Client: The target is the flagellar FliJ protein from Alkalimarinus: MRRSKRLQVVLELAKRKEDEALKAMQASQQNLRMQHDKLQELIRYQQEYQQALRDAFSTGATAANCATYQHFLSQVGGAIEQQQQVVSLAEEQLNKAKEHWQTLYEKQKGMGGLIDRFRDEEDLEIEKKEQKMIDELSQRKRT

The starting minibinder is: RRRRRRRKRRIIEAVLEFLEQLLEAFDQISELRRDSGGGEDSEKAEKQISNVLPLARIAFRFFAFQIDQVLQ

Predicted complex (target, then binder):
């Protein structure tokens, strides 16, 4: 088996590993987007509630249920804090996945270039041998 | 999986606590209406309903969102 063909099997494995890493990176990216959207939704609920609370006080009504308002704001605040940590971890995971994919991408590209050079050298050698044979056959015909 | 079940339980407990507090608020409004046949106390009850409903609506939407996220 030609050297370039043997190395092509190794390149195909490297390409498979790179593709798996690309898919993992894309999944991490989608997860980060999803977690960030969840965080924004939680912040929106907090802002809406705070605005509704301000509106209630500005109409002159004294809110008899201060504990209820504080309970909700505490729940939303805790959810926001928790989701901020989830977003931070998703960002870190995406960064790691990007680095891993980039490493594998560069490795397979370098390997592919080397194999292409080996194949070109092998093809040139075969072409030289074929031309030599054609020249020999042309000599036989004259004789 | 254990973390998800524990978070789900906490959210349910928070919803139940909120509903209990909401029922207490409506009980206070009911007493205000019962103690008065009209006038100033009726106006106070109307204002309290007007203030509580938007706040309850937002809180209910938040808890529904939280439950939906846990179920995914």
């Amino acid at each position: 088996m030609r050297r370039s063909k043997r190395l092509q099997v190794v390149l195909e494995l490297a390409k498979r590993k790179e593709d798996e890493a690309l898919k993992a990176m894309q999944a991490s990216q989608q997860n980060l987007r999803m977690q960030h959207d969840k965080l924004q939704e939680l912040i929106r609920y907090q802002q809406e509630y705070q605005q509704a609370l301000r509106d209630a006080f500005s109409t002159g009504a004294t809110a008899a249920n201060c504990a209820t308002y504080q309970h909700f704001l505490s729940q939303v605040g805790g959810a926001i804090e928790q989701q901020q940590q989830v977003v931070s971890l998703a960002e870190e995971q995406l960064n790691k996945a990007k680095e891993h994919w980039q490493t594998l991408y560069e490795k397979q590209k370098g390997m592919g270039g080397l194999i292409d050079r080996f194949r070109d050298e092998e093809d040139l050698e075969i072409e030289k041998k074929e031309q030599k044979m054609i020249d020999e056959l042309s000599q036989r015909k004259r004789t | 999986r254990r973390r998800r079940r524990r978070r789900k339980r906490r959210i349910i407990e928070a919803v139940l606590e909120f509903l209990e507090q909401l029922l207490e608020a409506f009980d206070q409004i009911s007493e205000l209406r019962r103690d008065s046949g009209g006038g100033e106390d009726s106006e106070k009850a109307e204002k309290q309903i007007s203030n509580v409903l938007p706040l309850a609506r937002i809180a209910f939407r938040f808890f529904a969102f939280q439950i939906d996220q846990v179920l995914q």

Consultant: Every structure and change in binding discussed here is a prediction, with no measurement behind it.

Client: The first step mutates the binder with Q21L, R61M and F62I. Q21 touches target T68 and H71, R61 forms a salt bridge with target E48, and F62 sits among target L42, Y45, F72, Q75, V76 and A79. What happens?

Consultant: Predicted binding is greatly reduced, and no reliable complex emerges. Losing both a ring in a hydrophobic patch and a charge pair is a plausible cause.

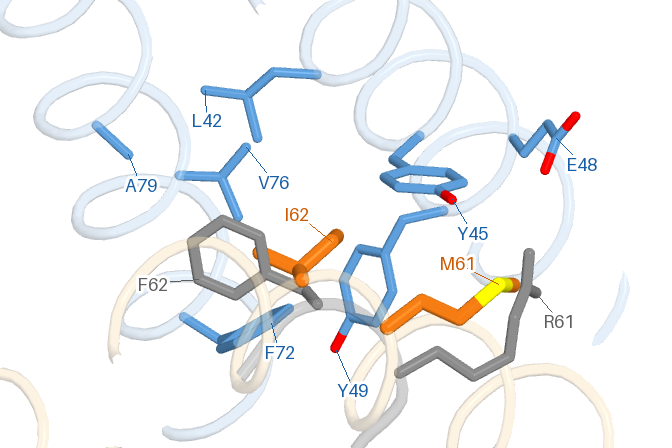
F62I and R61M near target Y45, E48 and F72, with old side chains gray, new ones orange and target residues blue. In every panel, a dashed line is a polar contact in that particular model; a bond that most other predictions lack is treated as absent in the text.

Client: What about A14S and F65H? A14 touches target Q75, while F65 lies against target K38, E41, L42 and Y45.

Consultant: The pair is predicted to be harmful. S14 hydrogen-bonds to target Q75, but H65 loses target K38 and L42, and binder Q69 also leaves K38. Histidine may be too small and polar here.

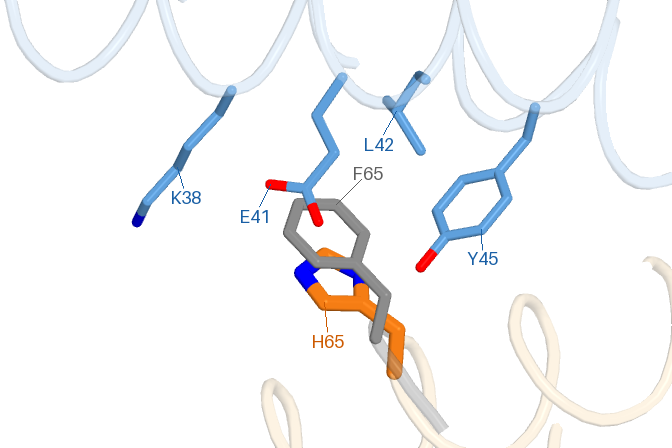
F65H beside target K38, E41, L42 and Y45.

Client: And L55W with F62L? L55 nestles among target Y49, A52, L53 and Y69, and F62 occupies the patch around target F72.

Consultant: This design is far less likely to bind, by the model, which cannot place it with confidence. Tryptophan may crowd its site, or leucine may underfill the ring's space.

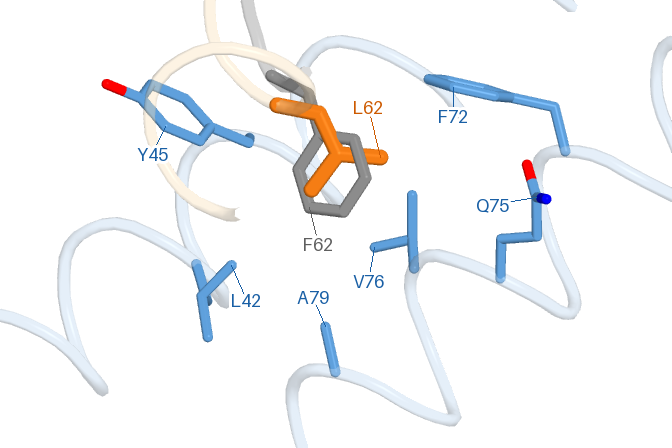
F62L among target L42, Y45, F72 and V76.

Client: Next come L22Y, A25M and K44R. A25 grazes target N65, and the other two have no lasting contact.

Consultant: Predicted binding is improved, so this becomes the baseline for further mutations. Y22 hydrogen-bonds to target Y49, M25 meets target N65, and both touch target T68, while R44 stays free. Binder F63 gains target F72, though F18 loses target T68 and F62 loses target Q75. The larger side chains on the first helix probably bridge a gap.

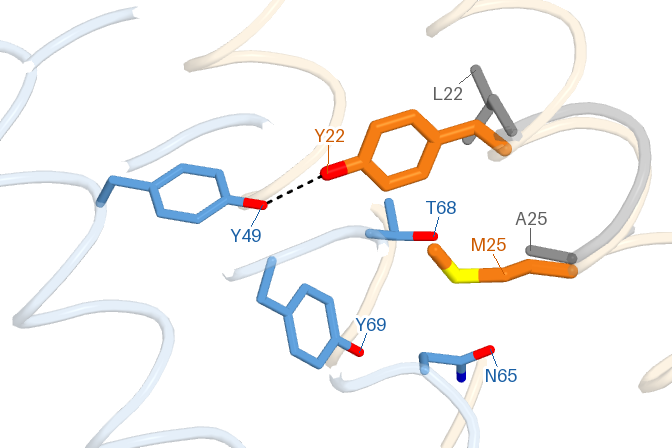
A25M and L22Y with target Y49, N65, T68 and Y69.

Client: How do A59S and F62Y fare? Both old residues touch target F72, and F62 also meets target L42, Y45, V76 and A79.

Consultant: The modelled interface improves, and both join the baseline. They keep those contacts except A79, while binder F18 regains target T68 and binder Q21 hydrogen-bonds to it. Neither new hydroxyl shows a hydrogen bond to the target, so the gain may reflect a subtle repositioning.

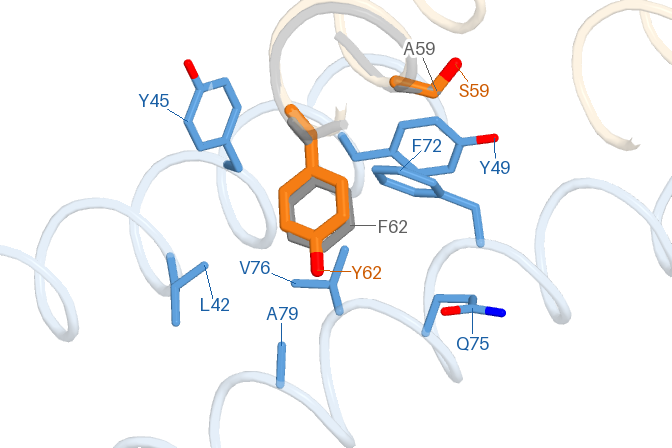
F62Y and A59S near target L42, Y45, F72 and V76.

Client: What of M25Q, V52I and Q69D? M25 rests on target N65, T68 and Y69, V52 brushes that Y69, and Q69 touches target K38.

Consultant: Predicted binding is essentially unchanged, so the baseline stays. Q25 loses target T68 but hydrogen-bonds to target Y69, D69 forms a salt bridge with target K38, and I52 remains marginal. The polar gains may only offset the lost packing and the cost of shedding water.

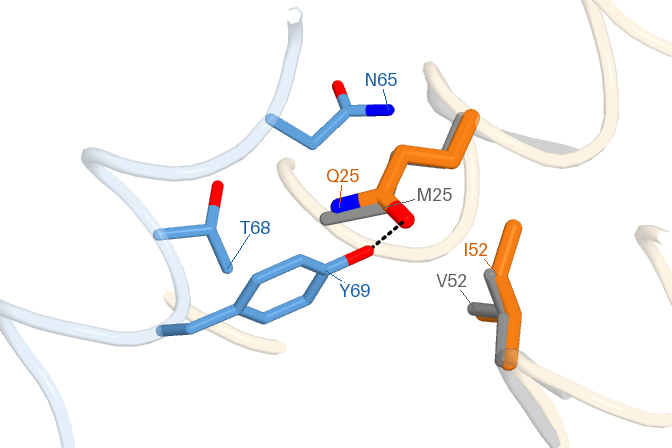
M25Q and V52I beside target N65, T68 and Y69.

Client: Then S59Q and Y62D? S59 touches target F72, and Y62 lies against target L42, Y45, F72 and V76.

Consultant: Together they are predicted to be very harmful, leaving no dependable binding arrangement. Burying a charge in that hydrophobic patch is probably costly, and glutamine may not fit where serine does.

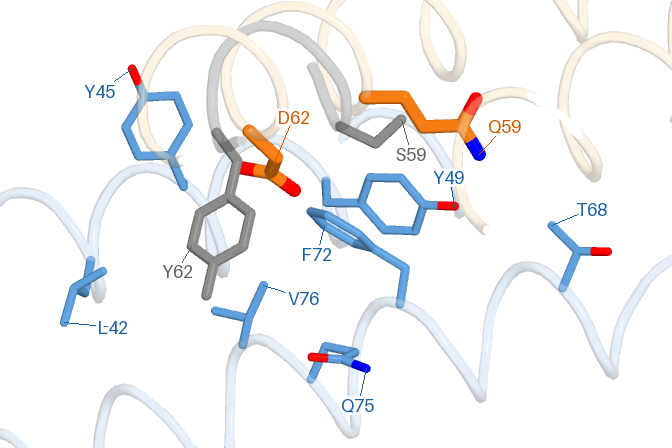
Y62D and S59Q overlaid on the baseline's pose, near target Y45, F72 and V76.

Client: Consider F18I and Y62H. F18 now spans target T68, H71, F72 and Q75, and Y62 shares target F72.

Consultant: Predicted binding is sharply reduced, and the binder's placement is uncertain. Both replacements are smaller, so I suspect they leave target F72 poorly covered.

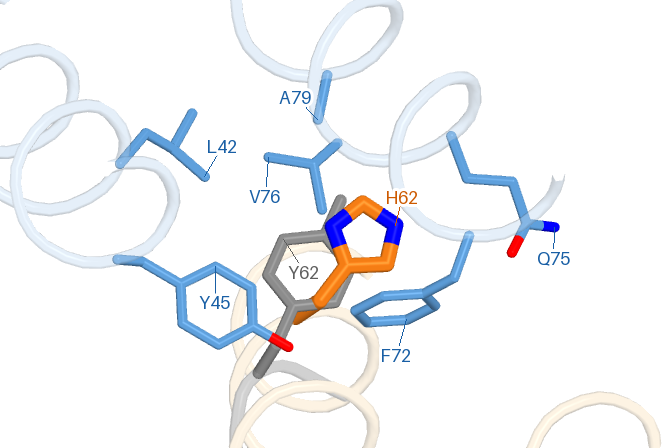
Y62H among target L42, Y45, F72 and V76.

Client: What follows from I29V and N51D? I29 has no persistent contact, while N51 touches target A56 and A61 and hydrogen-bonds to target T59.

Consultant: The modelled interface deteriorates. V29 stays out of contact, and D51 keeps target A56 and T59 but loses A61. A negative charge may be unwelcome near target D55, though valine could also weaken the binder's own helix.

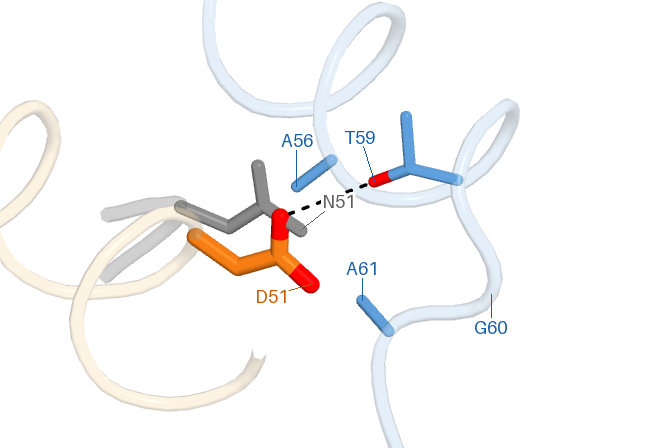
N51D beside target A56, T59, G60 and A61.

Client: And F18L, V52L and R61H? F18 covers the target's T68 to Q75 stretch, V52 grazes target Y69, and R61 touches target Y45 and pairs with target E48.

Consultant: By the model, binding is less likely. L18 only skims target T68, L52 stays marginal, and binder M25 loses target Y69. H61 has a backbone hydrogen bond with target Y45 but no salt bridge. The missing ring and charge pair probably both matter.

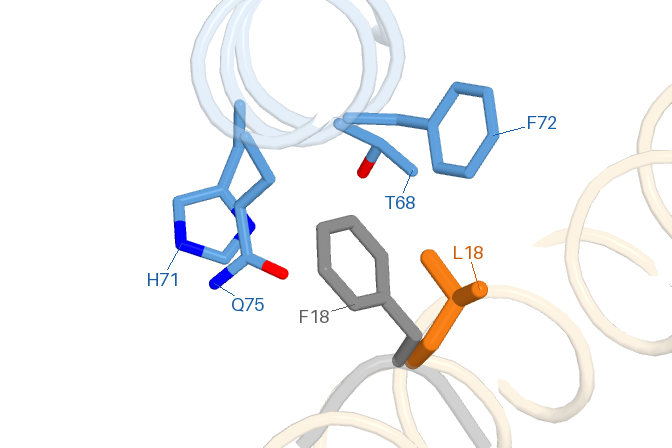
F18L against target T68, H71, F72 and Q75.

Client: How about R7F, M25T and I58Y? R7 has no regular partner, M25 meets target N65, T68 and Y69, and I58 rests on target E48 and Y49.

Consultant: This step is predicted to be highly harmful, with no trustworthy structure to explain why. Tyrosine might be too bulky at 58, or threonine too short at 25.

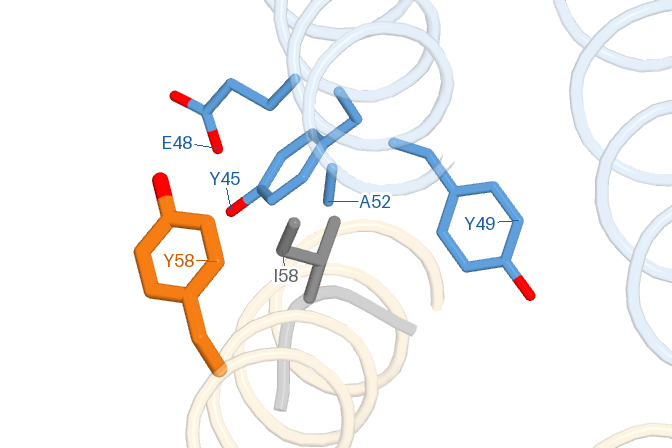
I58Y overlaid on the baseline's pose, near target Y45, E48, Y49 and A52.

Client: What if two rings trade places, with F18Y and Y62F? F18 touches target T68, H71, F72 and Q75, and Y62 touches target L42, Y45, F72 and V76.

Consultant: The modelled interface deteriorates severely. Y18 loses target Q75, while F62 adds target Q75 and A79, changes that hardly explain so large a drop. Since earlier baselines tolerate F62, suspicion falls on the hydroxyl at 18, but this step does not isolate it.

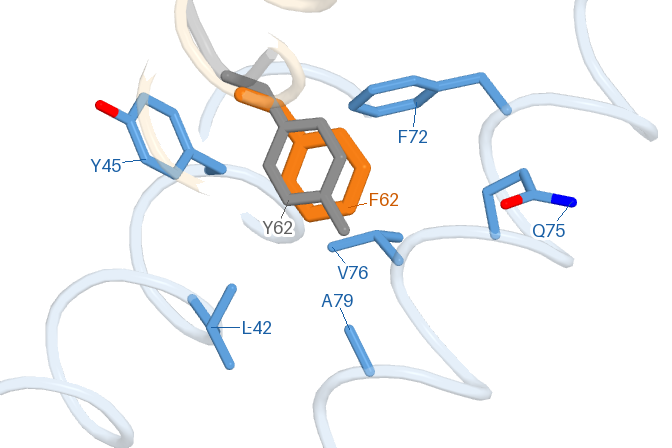
Y62F with target L42, Y45, F72, Q75 and A79.

Client: Next are F18L, L55I and F65L. F18 lies by target H71 and F72, L55 among target Y49, A52, L53 and Y69, and F65 on target E41, L42 and Y45.

Consultant: Predicted binding is reduced by a wide margin, and no convincing complex forms. All three stay hydrophobic, which suggests that size and shape matter too.

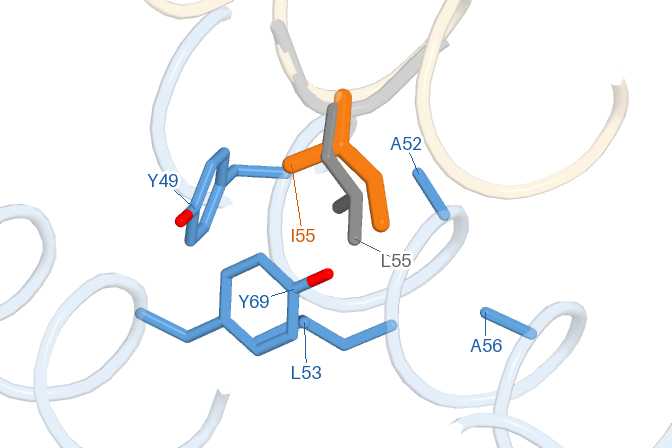
L55I among target Y49, A52, L53 and Y69.

Client: And L55N with Y62Q? L55 sits in the patch around target Y49 and L53, and Y62 in the one around target F72 and V76.

Consultant: The model makes this design much less likely to bind and finds no clear placement. Polar amides are probably poor partners for these largely nonpolar surfaces.

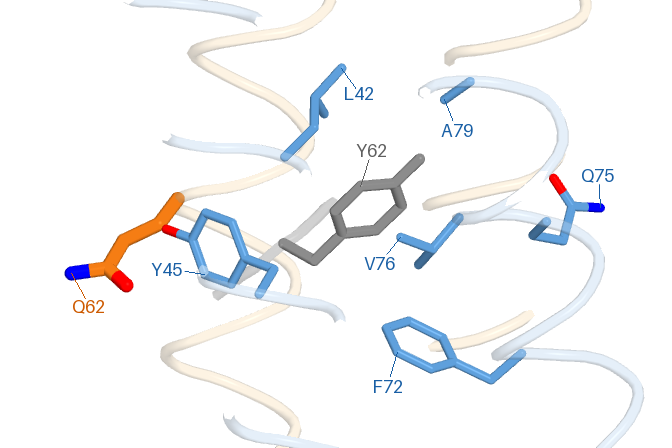
Y62Q overlaid on the baseline's pose, near target L42, Y45, F72 and V76.

Client: What do R7L, Y22F and Q66R do? R7 lacks a stable contact, Y22 hydrogen-bonds to target Y49 and touches target T68, and Q66 skims target L42 and A79.

Consultant: They are predicted to be harmful. F22 lacks the hydrogen bond and only brushes target T68, while L7 and R66 add faint contact with target Q82. The missing hydroxyl is the likeliest cause.

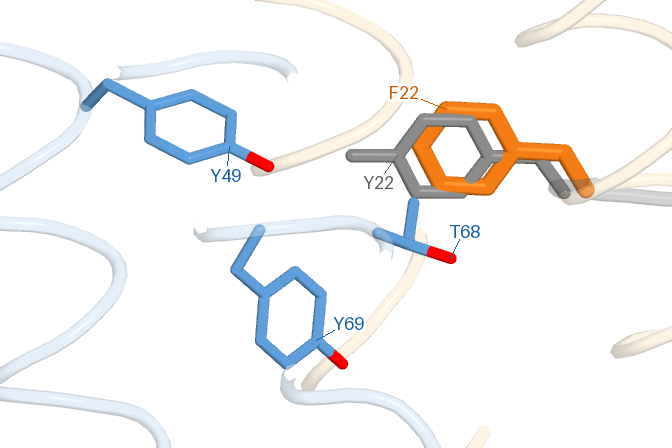
Y22F beside target Y49, T68 and Y69.

Client: What about N51T, P54R and L55M? N51 meets target A56, T59 and A61, P54 has no lasting contact, and L55 touches target Y49, A52, L53 and Y69.

Consultant: Predicted binding is improved, and all three enter the baseline. T51 hydrogen-bonds to the backbone of target A61 instead of to T59, R54 touches target A52 and forms a salt bridge with target D55, and M55 keeps leucine's partners. Binder Q48 gains a hydrogen bond to the backbone of target T62, while M25 loses target N65. The new polar links may help, as may removing proline from a helix.

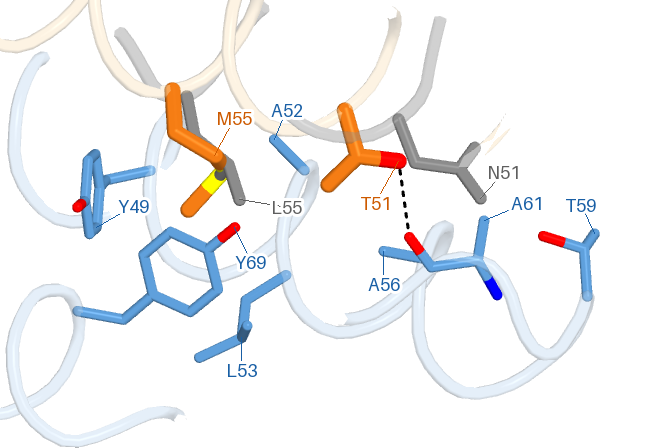
L55M and N51T near target Y49, L53, A56, A61 and Y69.

Client: Which design is best overall?

Consultant: The one carrying L22Y, A25M, K44R, N51T, P54R, L55M, A59S and F62Y, with a confidently modelled interface and predicted binding greatly improved over the start: RRRRRRRKRRIIEAVLEFLEQYLEMFDQISELRRDSGGGEDSERAEKQISTVLRMARISFRYFAFQIDQVLQ

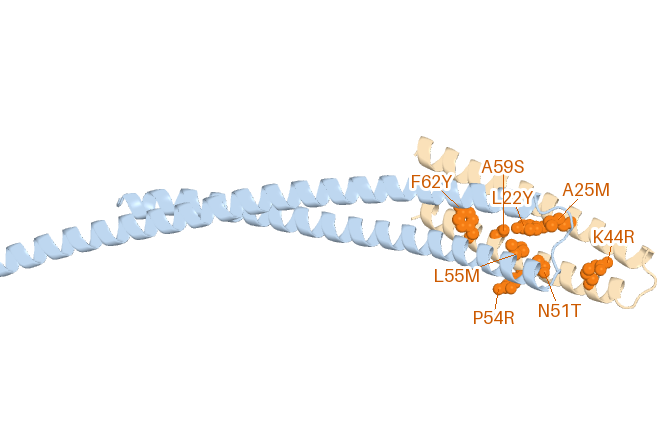
The whole final complex, with the target pale blue, the binder pale orange and side chains that differ from the start as orange spheres.

Client: So what does this target want from a binder?

Consultant: Mutations come in groups here, so individual roles are inferred. The predictions favor an aromatic core: F18 and Y62 around target F72, and F65 against target L42 and Y45. Alongside it, they favor leucine or methionine at binder position 55, isoleucine at 58, a small residue at 59 and a long one at 25. At the edges, they favor Y22 hydrogen-bonding to target Y49, arginines at 54 and 61 facing target D55 and E48, and neutral polar residues at 48 and 51 against the target's loop. Avoid shrinking the rings at 18, 62 and 65, putting charges or amides at 55 and 62, or treating phenylalanine and tyrosine as interchangeable.